# An antibody Fv against a molybdopterin converting factor

An aspartate in a loop, just past the end of a β-strand, marked the site studied here on molybdopterin converting factor from Corynebacterium. The binder was an antibody Fv. All structures were computed, so every effect on binding should be read as a prediction rather than a measurement.

Target: MTTQHSDPAYVYEQTGRVTGTVITDAPLESLAAQASKDTLTQAMGALVRFEGIVRDHDGGQSVATLAYEAHPSAPEELARVAAEVAASHPVRIYAAHRTGDVPIGELAFLVLVASAHRGEAFAACAEVADRVKAEVPIWKKQGLVSGETQWVGIDE

Starting Fv: VH: QVQLQQSGAEVKKPGESLKISCKGSGYTFTNYHIGWVRQMPGKGLEWMGIIYPGDSDTRYSPSFQGQVTISADKSISTAYMQWSSLKASDTAMYYCARASRFYEYEPPFKWTYTLSIWGQGTMVTVSS VL: DIQMTQSPSTLSASVGDRVTITCRASQSIYNNLAWYQQKPGKAPKLLIYQASALQSGVPSRFSGSESGTEFTLTISSLQPDDFATYYCQQYDDDPLTFGQGTKLEIK

Predicted complex (target, then binder):
Amino acid sequence: MTTQHSDPAYVYEQTGRVTGTVITDAPLESLAAQASKDTLTQAMGALVRFEGIVRDHDGGQSVATLAYEAHPSAPEELARVAAEVAASHPVRIYAAHRTGDVPIGELAFLVLVASAHRGEAFAACAEVADRVKAEVPIWKKQGLVSGETQWVGIDE
Amino acid sequence: QVQLQQSGAEVKKPGESLKISCKGSGYTFTNYHIGWVRQMPGKGLEWMGIIYPGDSDTRYSPSFQGQVTISADKSISTAYMQWSSLKASDTAMYYCARASRFYEYEPPFKWTYTLSIWGQGTMVTVSS
Amino acid sequence: DIQMTQSPSTLSASVGDRVTITCRASQSIYNNLAWYQQKPGKAPKLLIYQASALQSGVPSRFSGSESGTEFTLTISSLQPDDFATYYCQQYDDDPLTFGQGTKLEIK
């Protein structure tokens, strides 16, 4: 008898799942280790990780500060997007977005996708990342080095 | 650097009023909750309540509801705790702390909070 | 209210020891569990949040884990700076509640 983890029926049963979604003002880097363990099982052969990282430049100007604000509906919308992508791909999905003050070089957004084969994981990860940007009402406020304040993504 | 600076120690008599302060610096004050914790001498930690300075939304532990008032003045980045009439049993160390909040799409489907950065504490002594 | 039961109440250990402190919740709290360190005369310091996430600036010898309603704080190799009182705290539901504390003493 093959091991449980190599059985195609068992592998399929472990997909189509959301392992977690989180909106938090805490650092996402410290969540990633457990989230990876929850998402990548021994039955999965691929893990894709997308990181939205705060840069020191935006729009051709240096960025000094960044903050994220979330509409009260953002947690439900994040969970909905993840669940819809997981329903249409044979994958396991974790997604987290940070709010509040986010220092340059730190994660604002984390997506983890696991699957049996890498093609499914890449496709689902790209879809989650794109749909979260388009459909989840989170926007950012940037403080430029010039002293000017800039709002990005506010009407989504 | 994120800091919470609390007002100095207080020595009071029963029946007197008191307002202690917690000033936040190094971050956007209105973006984070401030929680309050009591520690009676030689005892553990007790959560008293939490405020969001951005809109003044405030929640209290049932044990402290009606016993204290939590407030904030966002124009000076300061949270407060106030007693209208102190009792000897109010003798304790009082901490403010900046909270981190989480919403996970799992029961209980609500915001939850930890106390990530703490002030140094304000000792309040109430004796006749 | 959710009760948090810590054990042991007091723990004696030597520098270099691996120590564990446990905390049991009276009901499911998911991963909404924090660990704090408090030294005499000082404010508590957050060590672990979401059961296993390490707070910034906390040494990697600290770790947290969960199994059902049981949560464990582990110090892999005890250092002199680690002698303190440790508290768990649930933040799944109001009122937020703390364990009674574990005093870690030098042997």

Binder residues carry HC or LC, for heavy or light chain, and residues without a prefix belong to the target. Numbering runs sequentially along each chain. Each design was compared with the best so far, called the reference.

At the start, CDR-H3 ran along the target strand, pairing its backbone with Thr21, Ile23 and the loop aspartate, Asp25. CDR-H1 reached Asp101, while the light chain met the helix bearing Ser30 and Leu31.

## HC Glu106 to Gln

This CDR-H3 substitution ranked higher and became the reference. Neither side chain touched the target steadily. Elsewhere, HC Tyr105 gained packing against Glu76, while HC Ser100 lost its hydrogen bond to Asp25 and HC Trp111 left Pro75. Glutamine keeps glutamate's size without its charge, which may have suited a site containing several acidic residues.

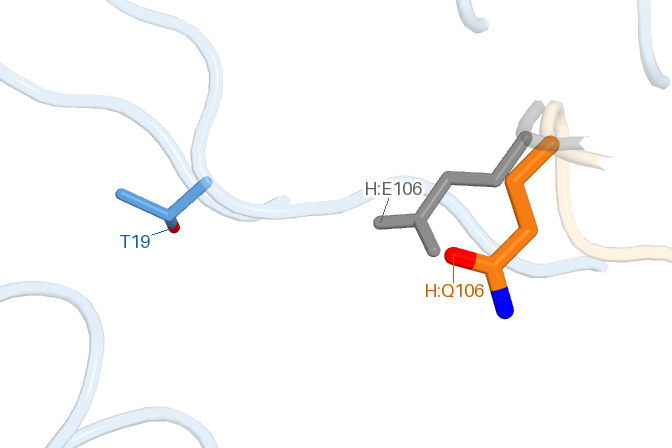
HC Glu106 to Gln near Thr19, with the old side chain gray, the new one orange and target residues blue. Here and below, any dashes link polar atoms that lie close in one sampled model; the description keeps to bonds found in a majority of the models.

## HC Ser100 to Arg and HC Arg101 to Met

With both CDR-H3 substitutions, the design ranked far lower. HC Ser100 had only grazed Asp25 and Ala26, whereas the backbone of HC Arg101 had hydrogen-bonded to Thr24 and Asp25. The variant could not be placed reliably on the target. Crowding at HC position 100 or loss of charge at HC position 101 could have been responsible.

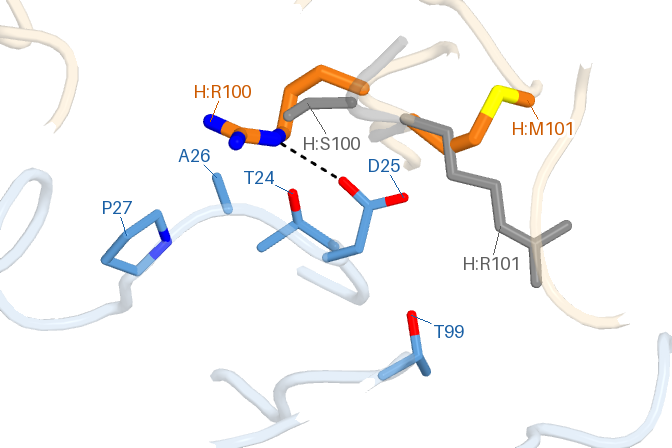
HC Ser100 to Arg and HC Arg101 to Met beside Thr24, Asp25, Ala26, Pro27 and Thr99.

## HC Arg101 to Lys

Lysine ranked higher than arginine, giving a new reference. The backbone hydrogen bonds to Thr24 and Asp25 persisted, as did the positive charge near the aspartate. The slimmer side chain may have fitted more easily, but the unchanged contacts did not explain the gain.

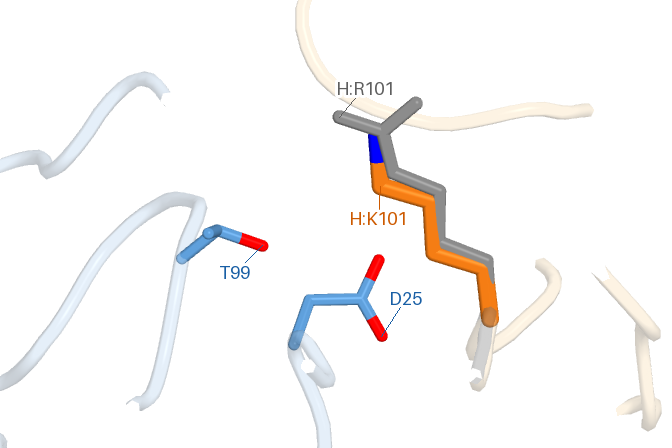
HC Arg101 to Lys near Asp25 and Thr99.

## HC Glu104 to Asp

Shortening this CDR-H3 side chain produced a design that ranked lower. Glutamate had packed against Val22 on the target strand, while aspartate only brushed Thr21 and Val22. In this setting, the missing methylene group may have cost a useful nonpolar contact.

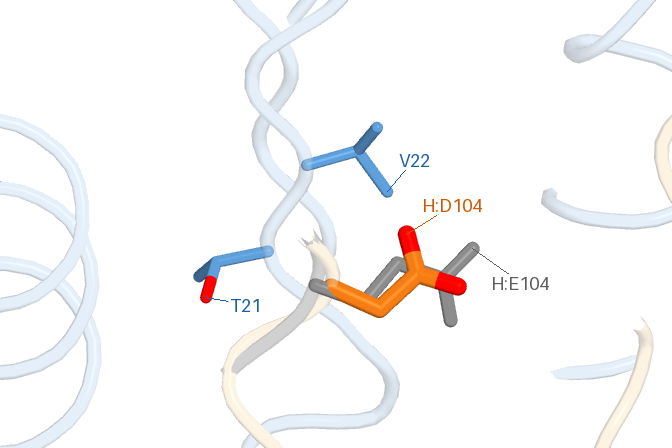
HC Glu104 to Asp opposite Thr21 and Val22.

## HC Thr28 to Lys, HC Tyr103 to Lys and LC Leu54 to His

This combination ranked far lower, and its binding position was uncertain. In the reference, HC Thr28 of CDR-H1 had hydrogen-bonded to Asp101, and the backbone of LC Leu54 in CDR-L2 to Ser30. HC Tyr103 had paired with the Ile23 backbone and rested against Pro75. Lysine is a poor replacement for an aromatic face on proline, but with three regions altered, no single cause could be assigned.

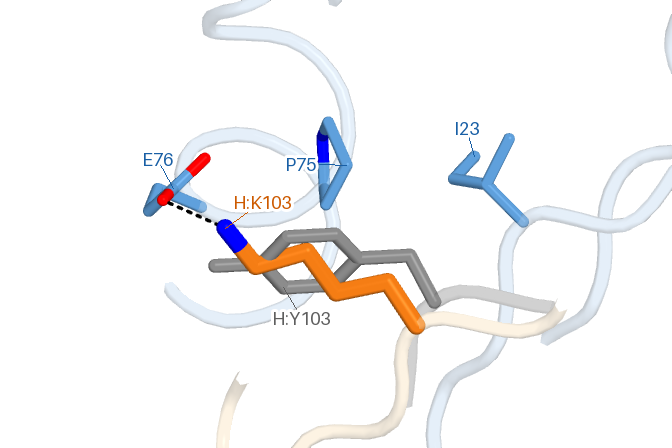
HC Tyr103 to Lys beside Ile23, Pro75 and Glu76.

## HC Tyr27 to Phe

The ranking was essentially unchanged, and the reference was kept. Both rings made only glancing contact with Asp101, suggesting that the hydroxyl of this CDR-H1 tyrosine contributed little.

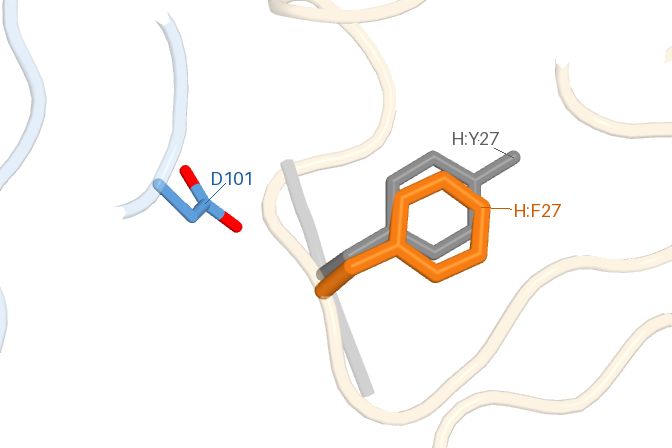
HC Tyr27 to Phe near Asp101.

## HC Phe109 to Pro and LC Asp94 to Glu

Together, these CDR-H3 and CDR-L3 substitutions ranked lower. Neither position held a steady target contact before or after, although HC Tyr32 lost its packing against Gly100. An indirect effect on loop shape was plausible, since proline restricts the backbone, but the contacts left the cause unclear.

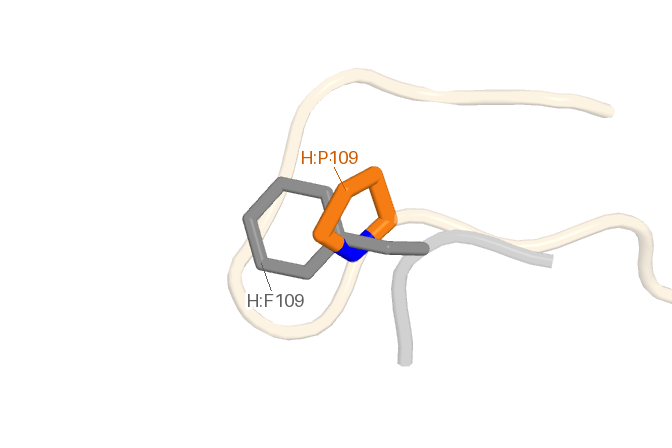
HC Phe109 to Pro, with no target residue close enough to be drawn.

## HC Lys101 to Ile, HC Phe102 to Lys and HC Tyr105 to Leu

The design with these three CDR-H3 substitutions ranked far lower and yielded no dependable model of the complex. HC Lys101 had bonded through its backbone to Thr24 and Asp25, and HC Phe102 had covered Thr24 and Ala26. HC Tyr105 had paired with Thr21 while packing against Glu76 and Ala79. Backbone bonds can survive a change of side chain, so the loss of two aromatic rings and the displaced charge were likelier causes, though they were not separated.

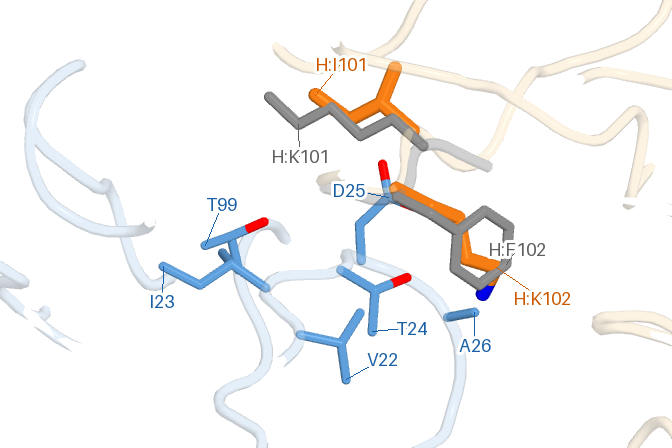
HC Lys101 to Ile and HC Phe102 to Lys, laid onto the earlier design's pose beside Val22, Ile23, Thr24, Asp25, Ala26 and Thr99.

## HC Glu104 to Asp and LC Tyr91 to Lys

This pair ranked higher, and both substitutions entered the reference. HC Asp104 now kept the packing against Val22, while HC Tyr32 lost contact with Gly100. LC position 91, in CDR-L3, made no steady target contact with either side chain.

Because the aspartate alone had ranked lower against the same reference, the difference pointed to LC Lys91, at least in this pairing. It may have altered the support beneath CDR-H3 or improved the overall charge balance.

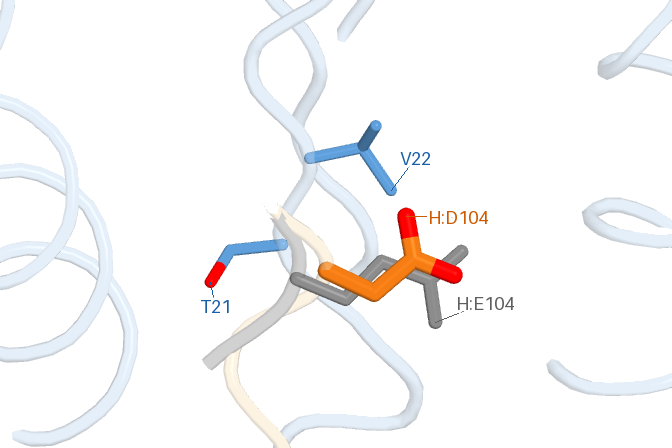
HC Glu104 to Asp next to Thr21 and Val22.

## HC Pro107 to Val

On its own, this substitution ranked far lower. Neither residue contacted the target steadily, and HC Phe102 even gained packing against Leu31, so the contacts did not account for the drop. Proline may have held CDR-H3 in a shape that valine, with these neighbors, could not maintain.

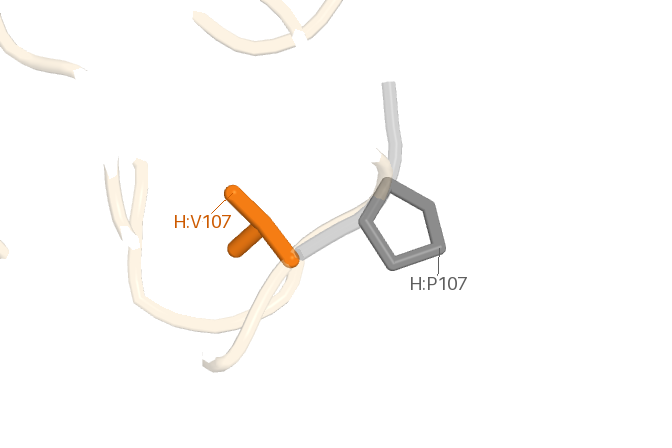
HC Pro107 to Val, with no target residue near enough to show.

## HC Asp104 to Phe and HC Trp111 to Ile

A far lower ranking followed these two CDR-H3 substitutions. HC Phe104 still packed against Val22, but HC Ile111 lost the contact that tryptophan had made with Ile23. HC Tyr105 also left Glu76. New packing, of HC Ser100 on Ala26, HC Tyr103 on Ile23 and HC Phe109 on Pro75, evidently did not compensate. Isoleucine may have been too short to replace the indole, although the added bulk at HC position 104 could also have hurt.

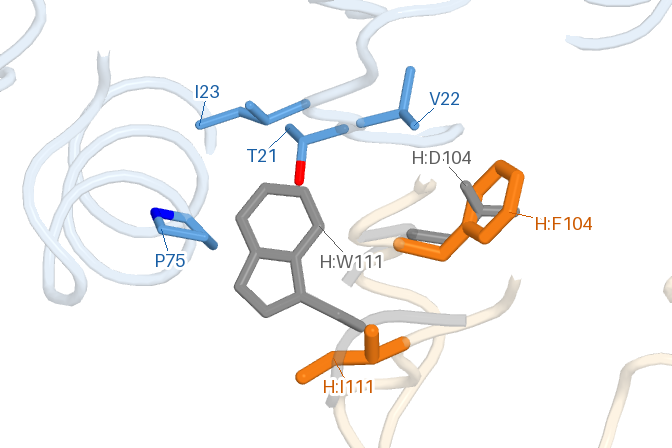
HC Asp104 to Phe and HC Trp111 to Ile with Thr21, Val22, Ile23 and Pro75.

## HC Pro107 to Val, HC Pro108 to Arg and HC Phe109 to Pro

Rewriting these consecutive residues gave a design that ranked higher and became the reference. None of the three had a steady target contact before or after. However, HC Phe102 exchanged Ala26 for Val22 and Leu31, and HC Asp104 gained a hydrogen bond to the Thr21 backbone.

The valine and the new proline had each appeared in a lower-ranking design, so their effects seemed to depend on context. Relocating proline may have reshaped the loop, and arginine added positive charge, but neither contribution was isolated.

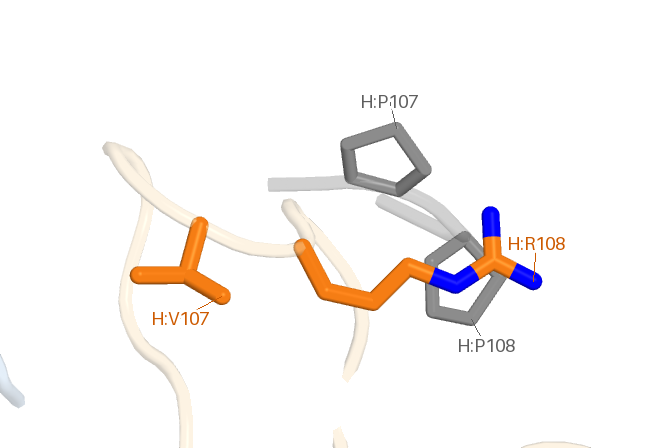
HC Pro107 to Val and HC Pro108 to Arg, with the old binder laid onto the new pose and no target residue close enough to draw.

## HC Phe102 to Asp, HC Tyr103 to Phe and HC Asp104 to Gly

These substitutions along the paired strand ranked lower. HC Asp102 hydrogen-bonded to Thr24 but gave up the ring's packing on Val22, Thr24 and Leu31. HC Phe103 preserved the contacts with Ile23 and Pro75, whereas HC Gly104 only skimmed Thr21 and Val22.

Nearby, HC Gln106 traded packing on Val18 and Thr19 for a bond to the Thr21 backbone. LC Tyr49 replaced LC Leu54 in bonding to Ser30, and HC Tyr32 regained Gly100. The lost nonpolar cover at HC positions 102 and 104 probably outweighed these gains.

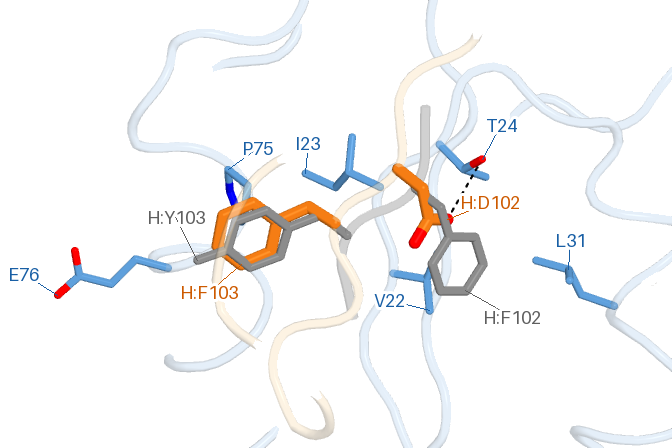
HC Phe102 to Asp and HC Tyr103 to Phe among Val22, Ile23, Thr24, Leu31, Pro75 and Glu76.

## HC Asp104 to Asn

Asparagine ranked about level with aspartate, so the reference stood. It retained the hydrogen bond to the Thr21 backbone and the packing on Val22, though HC Gln106 lost packing against Thr21. The negative charge here therefore appeared dispensable.

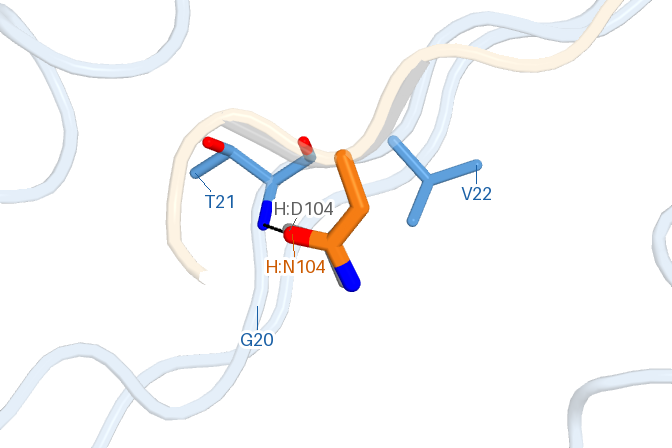
HC Asp104 to Asn beside Gly20, Thr21 and Val22.

## What this target wants from a binder

The best design overall was the one that introduced HC Val107, HC Arg108 and HC Pro109. It also carried HC Lys101, HC Asp104, HC Gln106 and LC Lys91. It ranked far higher than the start, with a confidently predicted interface.

Final Fv: VH: QVQLQQSGAEVKKPGESLKISCKGSGYTFTNYHIGWVRQMPGKGLEWMGIIYPGDSDTRYSPSFQGQVTISADKSISTAYMQWSSLKASDTAMYYCARASKFYDYQVRPKWTYTLSIWGQGTMVTVSS VL: DIQMTQSPSTLSASVGDRVTITCRASQSIYNNLAWYQQKPGKAPKLLIYQASALQSGVPSRFSGSESGTEFTLTISSLQPDDFATYYCQQKDDDPLTFGQGTKLEIK

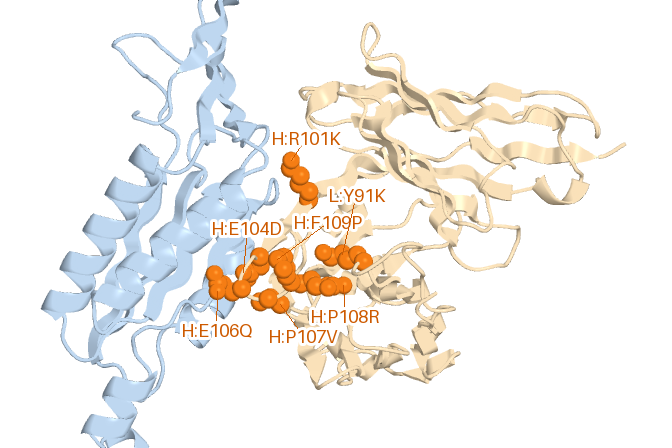
The final complex, with the target pale blue, the binder pale orange and side chains that differ from the start as orange spheres.

The predictions favored a CDR-H3 that extended the target's sheet, with HC positions 101, 103 and 105 pairing with Asp25, Ile23 and Thr21. Lysine was preferred at HC position 101. The best models kept aromatic side chains on the nonpolar surfaces: HC Phe102 on Val22 and Leu31, HC Tyr103 on Pro75, HC Tyr105 on Ala79 and HC Trp111 on Ile23 and Pro75.

In the final loop, either aspartate or asparagine suited HC position 104, and neutral HC Gln106 lay along Val18 to Thr21. At the edges, HC Thr28 and HC Tyr32 held Asp101, LC Tyr49 met Ala26, and the LC Leu54 backbone bonded to Ser30.

The predictions disfavored combinations that replaced the contacting rings with charged or smaller side chains, even when those added positive charge near this acidic site. They also disfavored changing HC Pro107 to valine alone, suggesting that HC positions 107 to 109 are best designed as a unit.